The surface of this Prevent-host-death family protein from Micrococcales posed a mixed chemical problem. Aromatic and aliphatic side chains lay among acidic ones, on helices interrupted by a glycine-rich loop. A binder had to cover the greasy parts while accommodating nearby charges and backbone groups, which are costly to strip of water without a partner.

Target sequence: MLPAPASPRRDRAQSVQSSELSRNPSRVFAAAERSPVDVTRRDGEDLVLMSKREADARDALLGIAVELIAVATDDRGTLAERMADRFPWMLALGAADRETCARELLDSARASSATRQPHLAVATLTAWRETASALAAGLEGGIVDWFDEPTAVGRP

Starting design, a 68-residue minibinder: SLYLALSKMSDDSLIFFLERIKKKVKEEKFKEILQYFIDKIERGELNEELIKEMAKEIKKIAKEYAKR

Backbone model:
């Protein structure tokens, strides 16, 4: 007959009391490295302990979401063109890759939001950005063009 | 340089990059060379020597296409 929460435990993967952090910090740190840990306190608001990697991934997903909002409110050009304005490294990709990248970034951000797993979007962004960097750094001097037509690269 | 760019990439990003190049090349011999590197990385065999070999082979493929 407890005041039942409205939903069963979808929100609590791990929880510890703050006294456990004092008593056994290594165990709590190890748990936090795997996934965020709720830290309950007797006389304060609950806190969350998470790895720096997890916190950075969440910040990165927010950044992606902000850029996607900017893309959605822009009314010029194609999706890929608007995405490249926000993610300029996409300009090192050929036109077909820019279109694929734009779609995959959008889809991965939606998947990360739905699953609450920011690493999905971050991994997709990282893979495309590093691919673009490798193409620019390793295939410069015209060789990059052999993948796609060099359309927008010479514009300004 | 290509070697330096590749050396900074994670295993997953390297595989992603190699898969994109493999999709774009036409000749089966080039696809097989790229797949060889993908397989080595998936087996956990990435090291400095493999990265040097990758950079060399990718540059050779790129130069072949530049002649066309």

All structures and effects described here came from a structural model and, though plausible, remain predictions untested by experiment.

The binder initially met the target through helices 1, 2 and 4 and nearby loop residues, with helix 2 supplying much of the contact. Each mutant carried one edit and was compared with the current lead, the best design up to that point.

## Mutant 1: Lys24Met

Lys24, in binder helix 2, formed a salt bridge with target Asp97 and lay against Phe147. Replacing it with methionine was predicted to impair binding. Met24 still touched Phe147 but could not pair with the acid, suggesting that the lysine's charge mattered as well as its hydrocarbon stem.

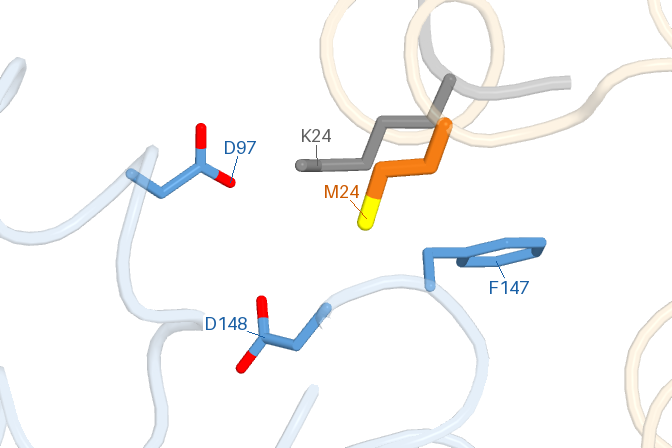
Lys24Met near target Asp97, Phe147 and Asp148, with the old side chain gray, the new one orange and target residues blue. In every panel, a dashed line is a polar contact in that particular model; the description keeps to bonds found in a majority of the models.

## Mutant 2: Ser10Asp

Ser10, in the binder loop before helix 2, only grazed target Glu130. With aspartate there, the predicted effect was negative. The new carboxylate sat close to that of Glu130, and repulsion between like charges may have contributed.

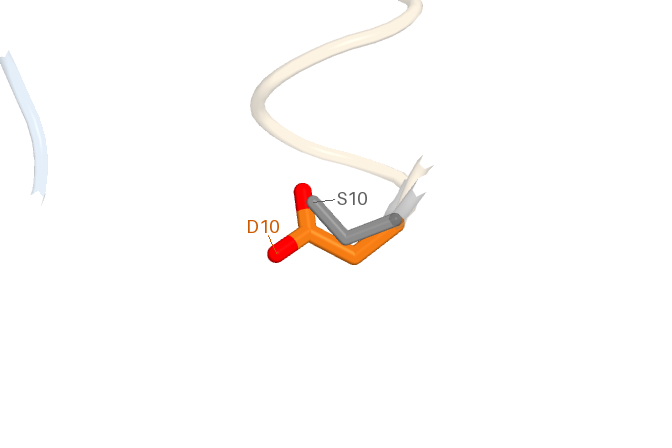
Ser10Asp, with no target residue near enough to be drawn.

## Mutant 3: Ser10Arg

The same serine, at the fringe of target Glu130, next became arginine. The modelled interface deteriorated. Arg10 merely brushed Thr126 and Glu130, forming no salt bridge. Since both charges fared worse, this loop may simply have suited a small neutral residue, though the contacts did not show why.

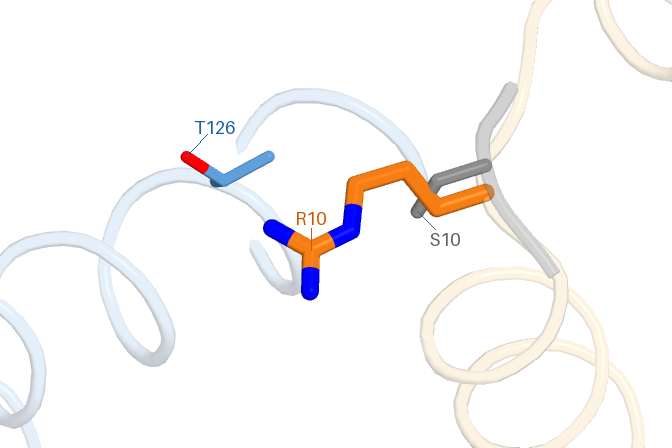
Ser10Arg beside target Thr126.

## Mutant 4: Leu2Ser

Leu2, at the start of binder helix 1, rested on Gly138 in the target's loop. Serine in its place brought a large predicted loss, and the model could not place the binder reliably. Glycine leaves its backbone open to cover by a neighbor, and serine was probably too small and polar to provide it.

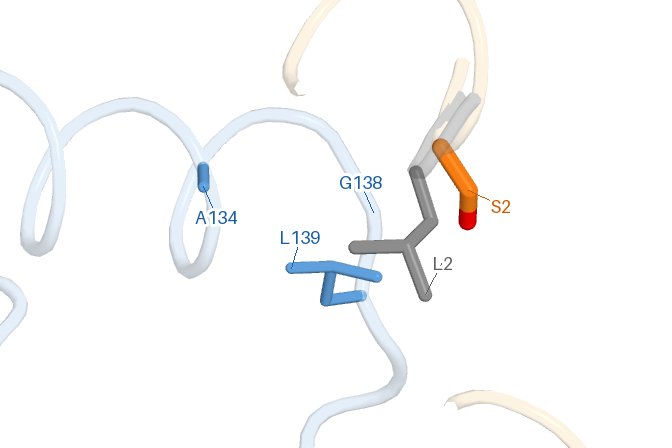
Leu2Ser near target Ala134, Gly138 and Leu139.

## Mutant 5: Ile21Val

Ile21, in binder helix 2, leaned on target Phe147. Shortening it to valine left predicted binding essentially unchanged. Val21 touched Trp146 instead, and binder Phe16 picked up Thr131. A smaller branched hydrocarbon apparently served equally well, but with no gain the current lead kept isoleucine.

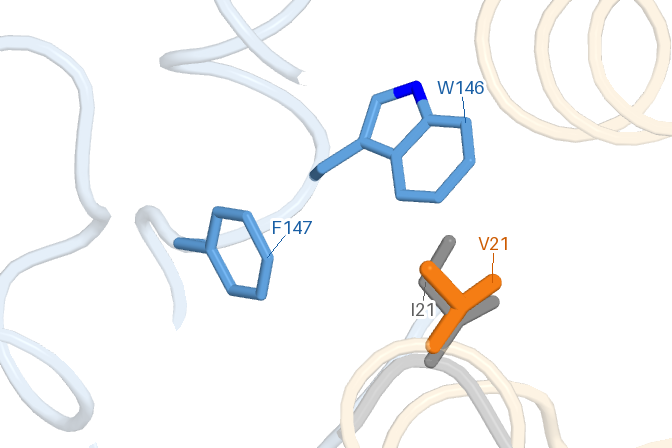
Ile21Val beside target Trp146 and Phe147.

## Mutant 6: Leu2Asn

Binder Leu2, which covered target Gly138, was exchanged for asparagine. This was expected to reduce affinity sharply, and no trustworthy pose emerged. Asparagine is close to leucine in size, so the result pointed to a need for nonpolar character as well as bulk.

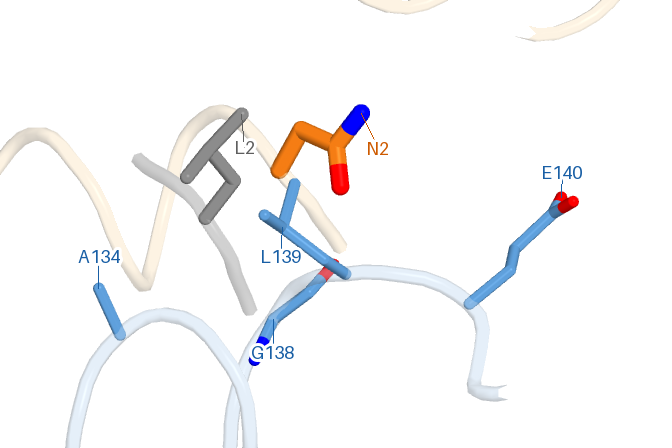
Leu2Asn near target Ala134, Gly138, Leu139 and Glu140.

## Mutant 7: Ile21Asp

Aspartate replaced binder Ile21, the neighbor of target Phe147. The predicted effect was strongly negative, with the binder's placement left uncertain. Unlike valine, aspartate would have pressed a charge against aromatic rings, likely giving up its water with little in return.

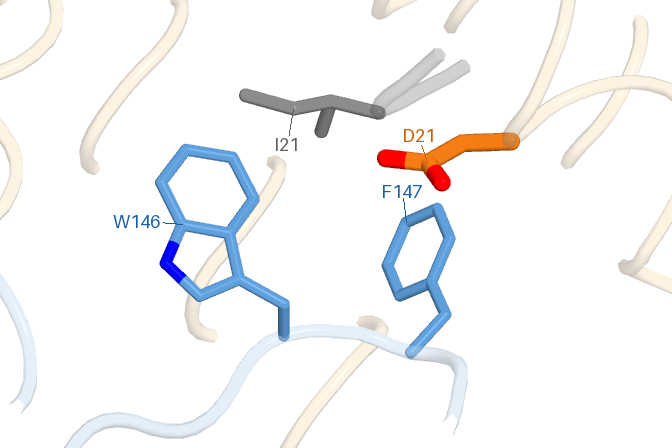
Ile21Asp beside target Trp146 and Phe147.

## Mutant 8: Ile61Lys

Ile61, in binder helix 4, made only glancing contact with target Trp146. Changing it to lysine made no appreciable difference to predicted binding. Lys61 held no lasting contact with the target, so the position appeared peripheral. The edit was not kept.

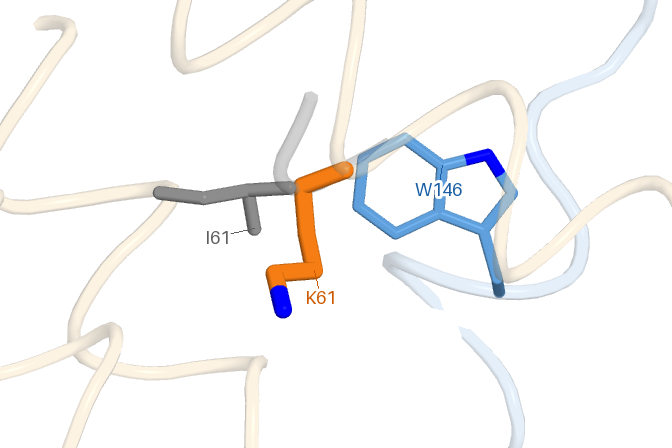
Ile61Lys near target Trp146.

## Mutant 9: Ala62Asn

Ala62, in binder helix 4, sat against target Ile143 and Trp146. Asparagine there was predicted to improve binding, and this mutant became the current lead. Asn62 retained both neighbors, reached Leu139 and hydrogen-bonded to the backbone of Ile143.

Binder Phe17 and Ile58 also closed on Leu139, while Leu2 left Gly138 and Ile21 left Phe147. The gain may therefore have come from the new bond together with a closer fit around the target's loop.

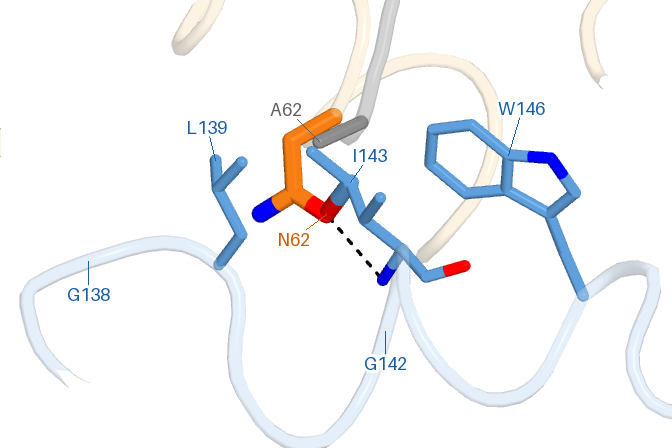
Ala62Asn among target Gly138, Leu139, Gly142, Ile143 and Trp146.

## Mutant 10: Asn62Val

The new binder Asn62, bonded to the target Ile143 backbone and touching Leu139 and Trp146, was changed to valine. The result was a predicted loss. Val62 kept Leu139 and Trp146 but lost Ile143, and binder Phe17 and Ile58 withdrew from Leu139. Renewed packing by Leu2 on Gly138, and by Ile21 on Trp146, apparently did not compensate.

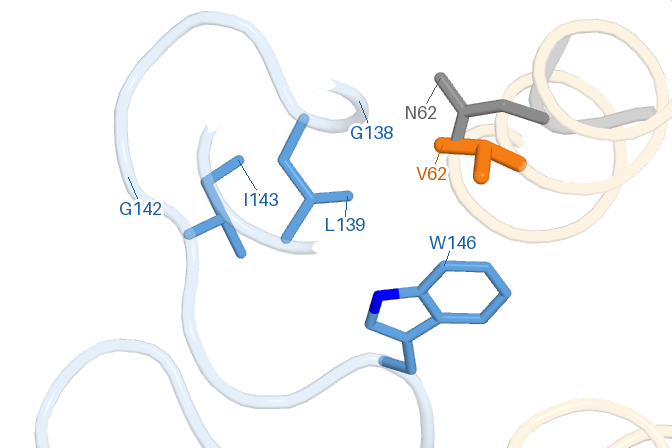
Asn62Val among target Gly138, Leu139, Gly142, Ile143 and Trp146.

## Mutant 11: Leu2Gln

In the current lead, binder Leu2 lay on target Ala134. Substituting glutamine was expected to reduce affinity. Gln2 hydrogen-bonded to the Ala134 backbone and touched Gly138, but binder Ala5 lost Ala134, and Phe17 and Ile58 lost Leu139. The added bond seemingly could not repay the lost nonpolar packing.

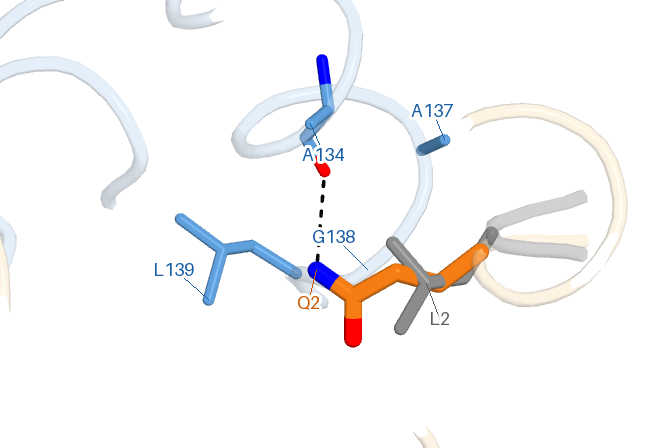
Leu2Gln near target Ala134, Ala137, Gly138 and Leu139.

## Mutant 12: Asn62Ser

Serine took the place of binder Asn62, which contacted target Leu139, Ile143 and Trp146. The modelled interface worsened. Ser62 touched only Trp146, and the binder slipped back toward its starting contacts, with Leu2 on Gly138, Ile21 on Phe147, and Phe17 and Ile58 off Leu139. Serine, though polar, was probably too short to reach the Ile143 backbone.

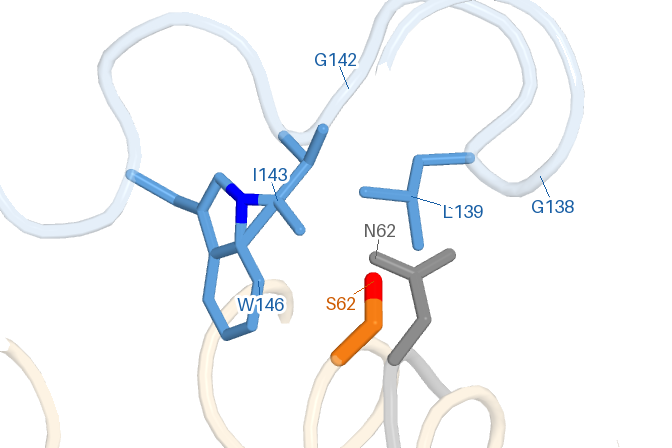
Asn62Ser among target Gly138, Leu139, Gly142, Ile143 and Trp146.

## Mutant 13: Phe17Asn

Phe17, in binder helix 2, spread across target Thr131, Ala134, Leu135 and Leu139. Its replacement by asparagine was predicted to impair binding severely. The model settled on no dependable pose, plausibly because a small amide could not fill this broad, mostly nonpolar patch.

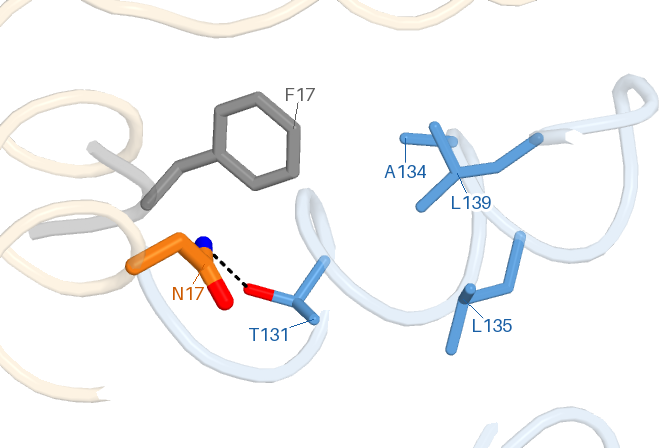
Phe17Asn facing target Thr131, Ala134, Leu135 and Leu139.

## Mutant 14: Ser13Tyr

Ser13, early in binder helix 2, nestled against target Glu130 and hydrogen-bonded to it. With tyrosine there, the modelled interface deteriorated markedly. Tyr13 lay on Thr126 and Ala127 without the bond, while binder Leu2 lost Ala134 and Phe17 and Ile58 lost Leu139. The ring was probably too bulky for so close an approach.

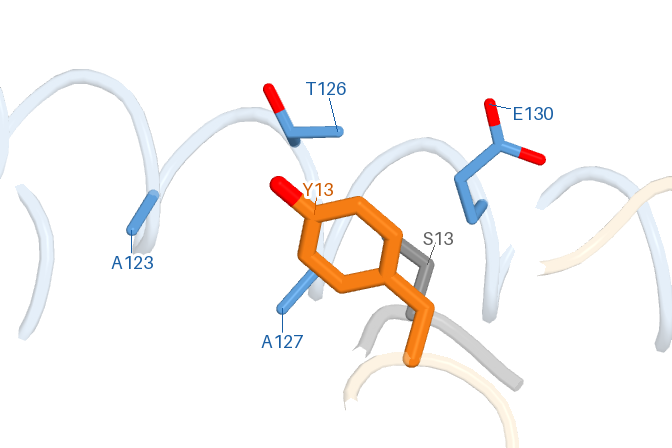
Ser13Tyr near target Ala123, Thr126, Ala127 and Glu130.

## Mutant 15: Phe17Thr

Threonine was put in place of binder Phe17, the ring covering target Thr131, Ala134, Leu135 and Leu139. A large predicted loss followed. Thr17 touched and hydrogen-bonded to Thr131 but reached none of the others, although binder Leu2 regained Gly138. As with asparagine, a small polar group seemed a poor substitute for broad hydrophobic cover.

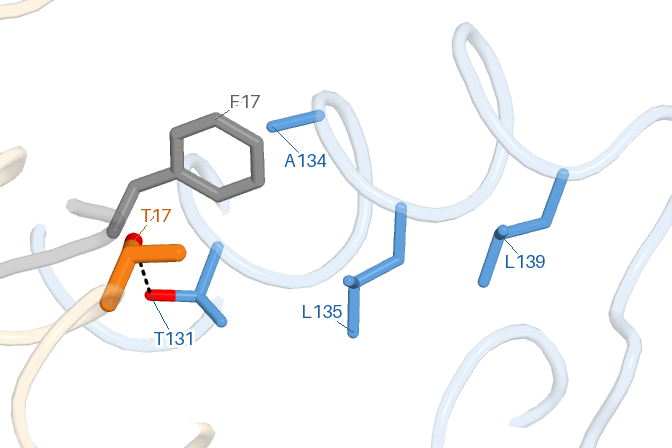
Phe17Thr facing target Thr131, Ala134, Leu135 and Leu139.

## Mutant 16: Arg20Phe

Arg20, in binder helix 2, formed a salt bridge with target Asp97 and lay on Trp128. Exchanging it for phenylalanine was expected to enhance affinity, and the mutant took over as the current lead, with Asn62 retained.

Phe20 packed against Asp97, Trp128, Thr131 and Leu135. Binder Phe17 gave up Leu135, and Ser13 fitted less closely against Glu130 but kept its hydrogen bond. Filling this largely nonpolar patch probably outweighed the salt bridge, perhaps because binder Lys24 still paired with Asp97.

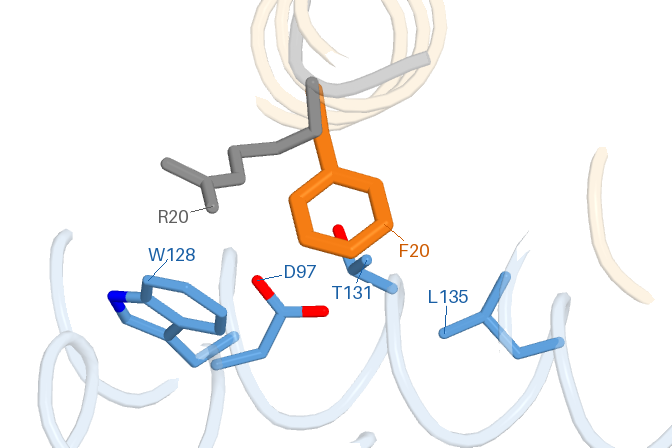
Arg20Phe among target Asp97, Trp128, Thr131 and Leu135.

## Mutant 17: Asn62His

Binder Asn62 now touched target Leu139, Gly142 and Ile143, still bonded to the Ile143 backbone. With histidine instead, the predicted effect was neutral. The pose shifted, and His62 rested on Trp146. Binder Phe17 traded Leu139 for Leu135, Leu2 regained Gly138, Ile21 lost Ile143 and Tyr65 lost Gly142. A different fit could apparently offset the missing bond, at least with Phe20 present. Asparagine stayed.

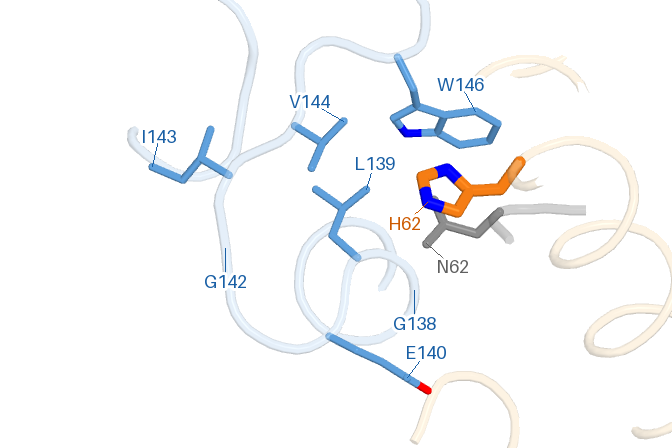
Asn62His near target Leu139, Gly142, Ile143 and Trp146.

## Mutant 18: Leu4Ala

Leu4, in binder helix 1, had no persistent contact with the target. Trimming it to alanine left expected affinity about level. Ala4 likewise stayed clear of the target, consistent with a position outside the interface, and the edit was dropped.

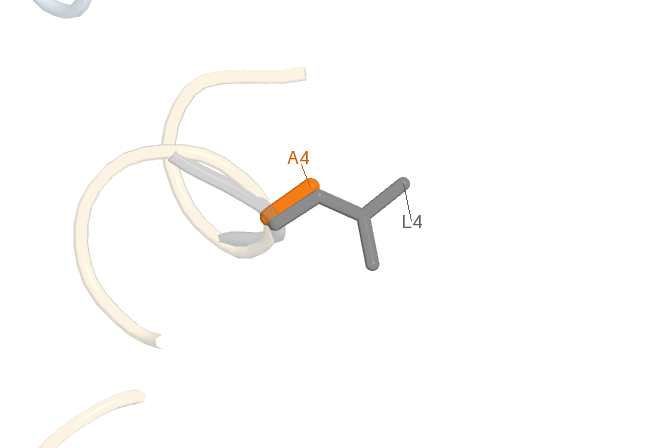
Leu4Ala, with no target residue within drawing range.

## Mutant 19: Ala55Thr

Ala55, in binder helix 4, was also out of steady contact with the target. On its change to threonine, the modelled interface neither improved nor deteriorated. Thr55 found no partner either, which likely explained the indifference, and the current lead stood.

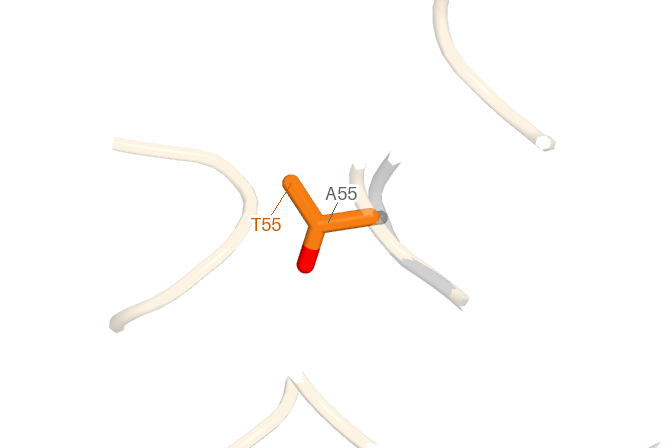
Ala55Thr, with no target residue close enough to show.

## The best design and what the target favored

Mutant 16, carrying Ala62Asn and Arg20Phe, was the best overall. It showed a large predicted gain over the start, and its interface was modelled with confidence.

Final sequence: SLYLALSKMSDDSLIFFLEFIKKKVKEEKFKEILQYFIDKIERGELNEELIKEMAKEIKKINKEYAKR

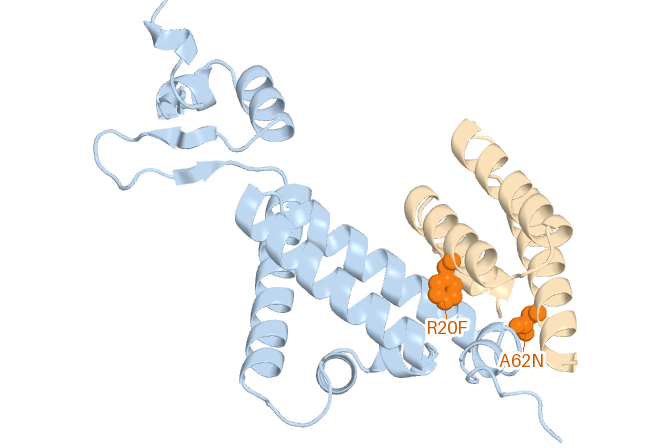
The whole final complex, with the target pale blue, the binder pale orange and side chains that differ from the start as orange spheres.

The predictions favored a hydrophobic center on binder helix 2: aromatic rings at 17 and 20 over the target surface from Trp128 to Leu139, flanked by the untested Phe16, and a branched hydrocarbon at 21. Leucine at 2, on target Ala134, outperformed every polar replacement tried.

Polar residues were favored where they had a well-placed partner: a small serine at 13 for target Glu130, lysine at 24 for Asp97, and asparagine at 62 for the Ile143 backbone, though histidine did about as well in a shifted pose. Binder Ala5, Met9, Ile58 and Tyr65 completed the interface but were never varied, and the edits at 4, 55 and 61 made little difference.

The predictions argued against polar residues at 2 and 17, an acid at 21, either charge at 10, a bulky ring at 13, loss of the charge at 24, and alanine, serine or valine at 62. They did not favor a hydrogen bond gained at the cost of hydrophobic packing.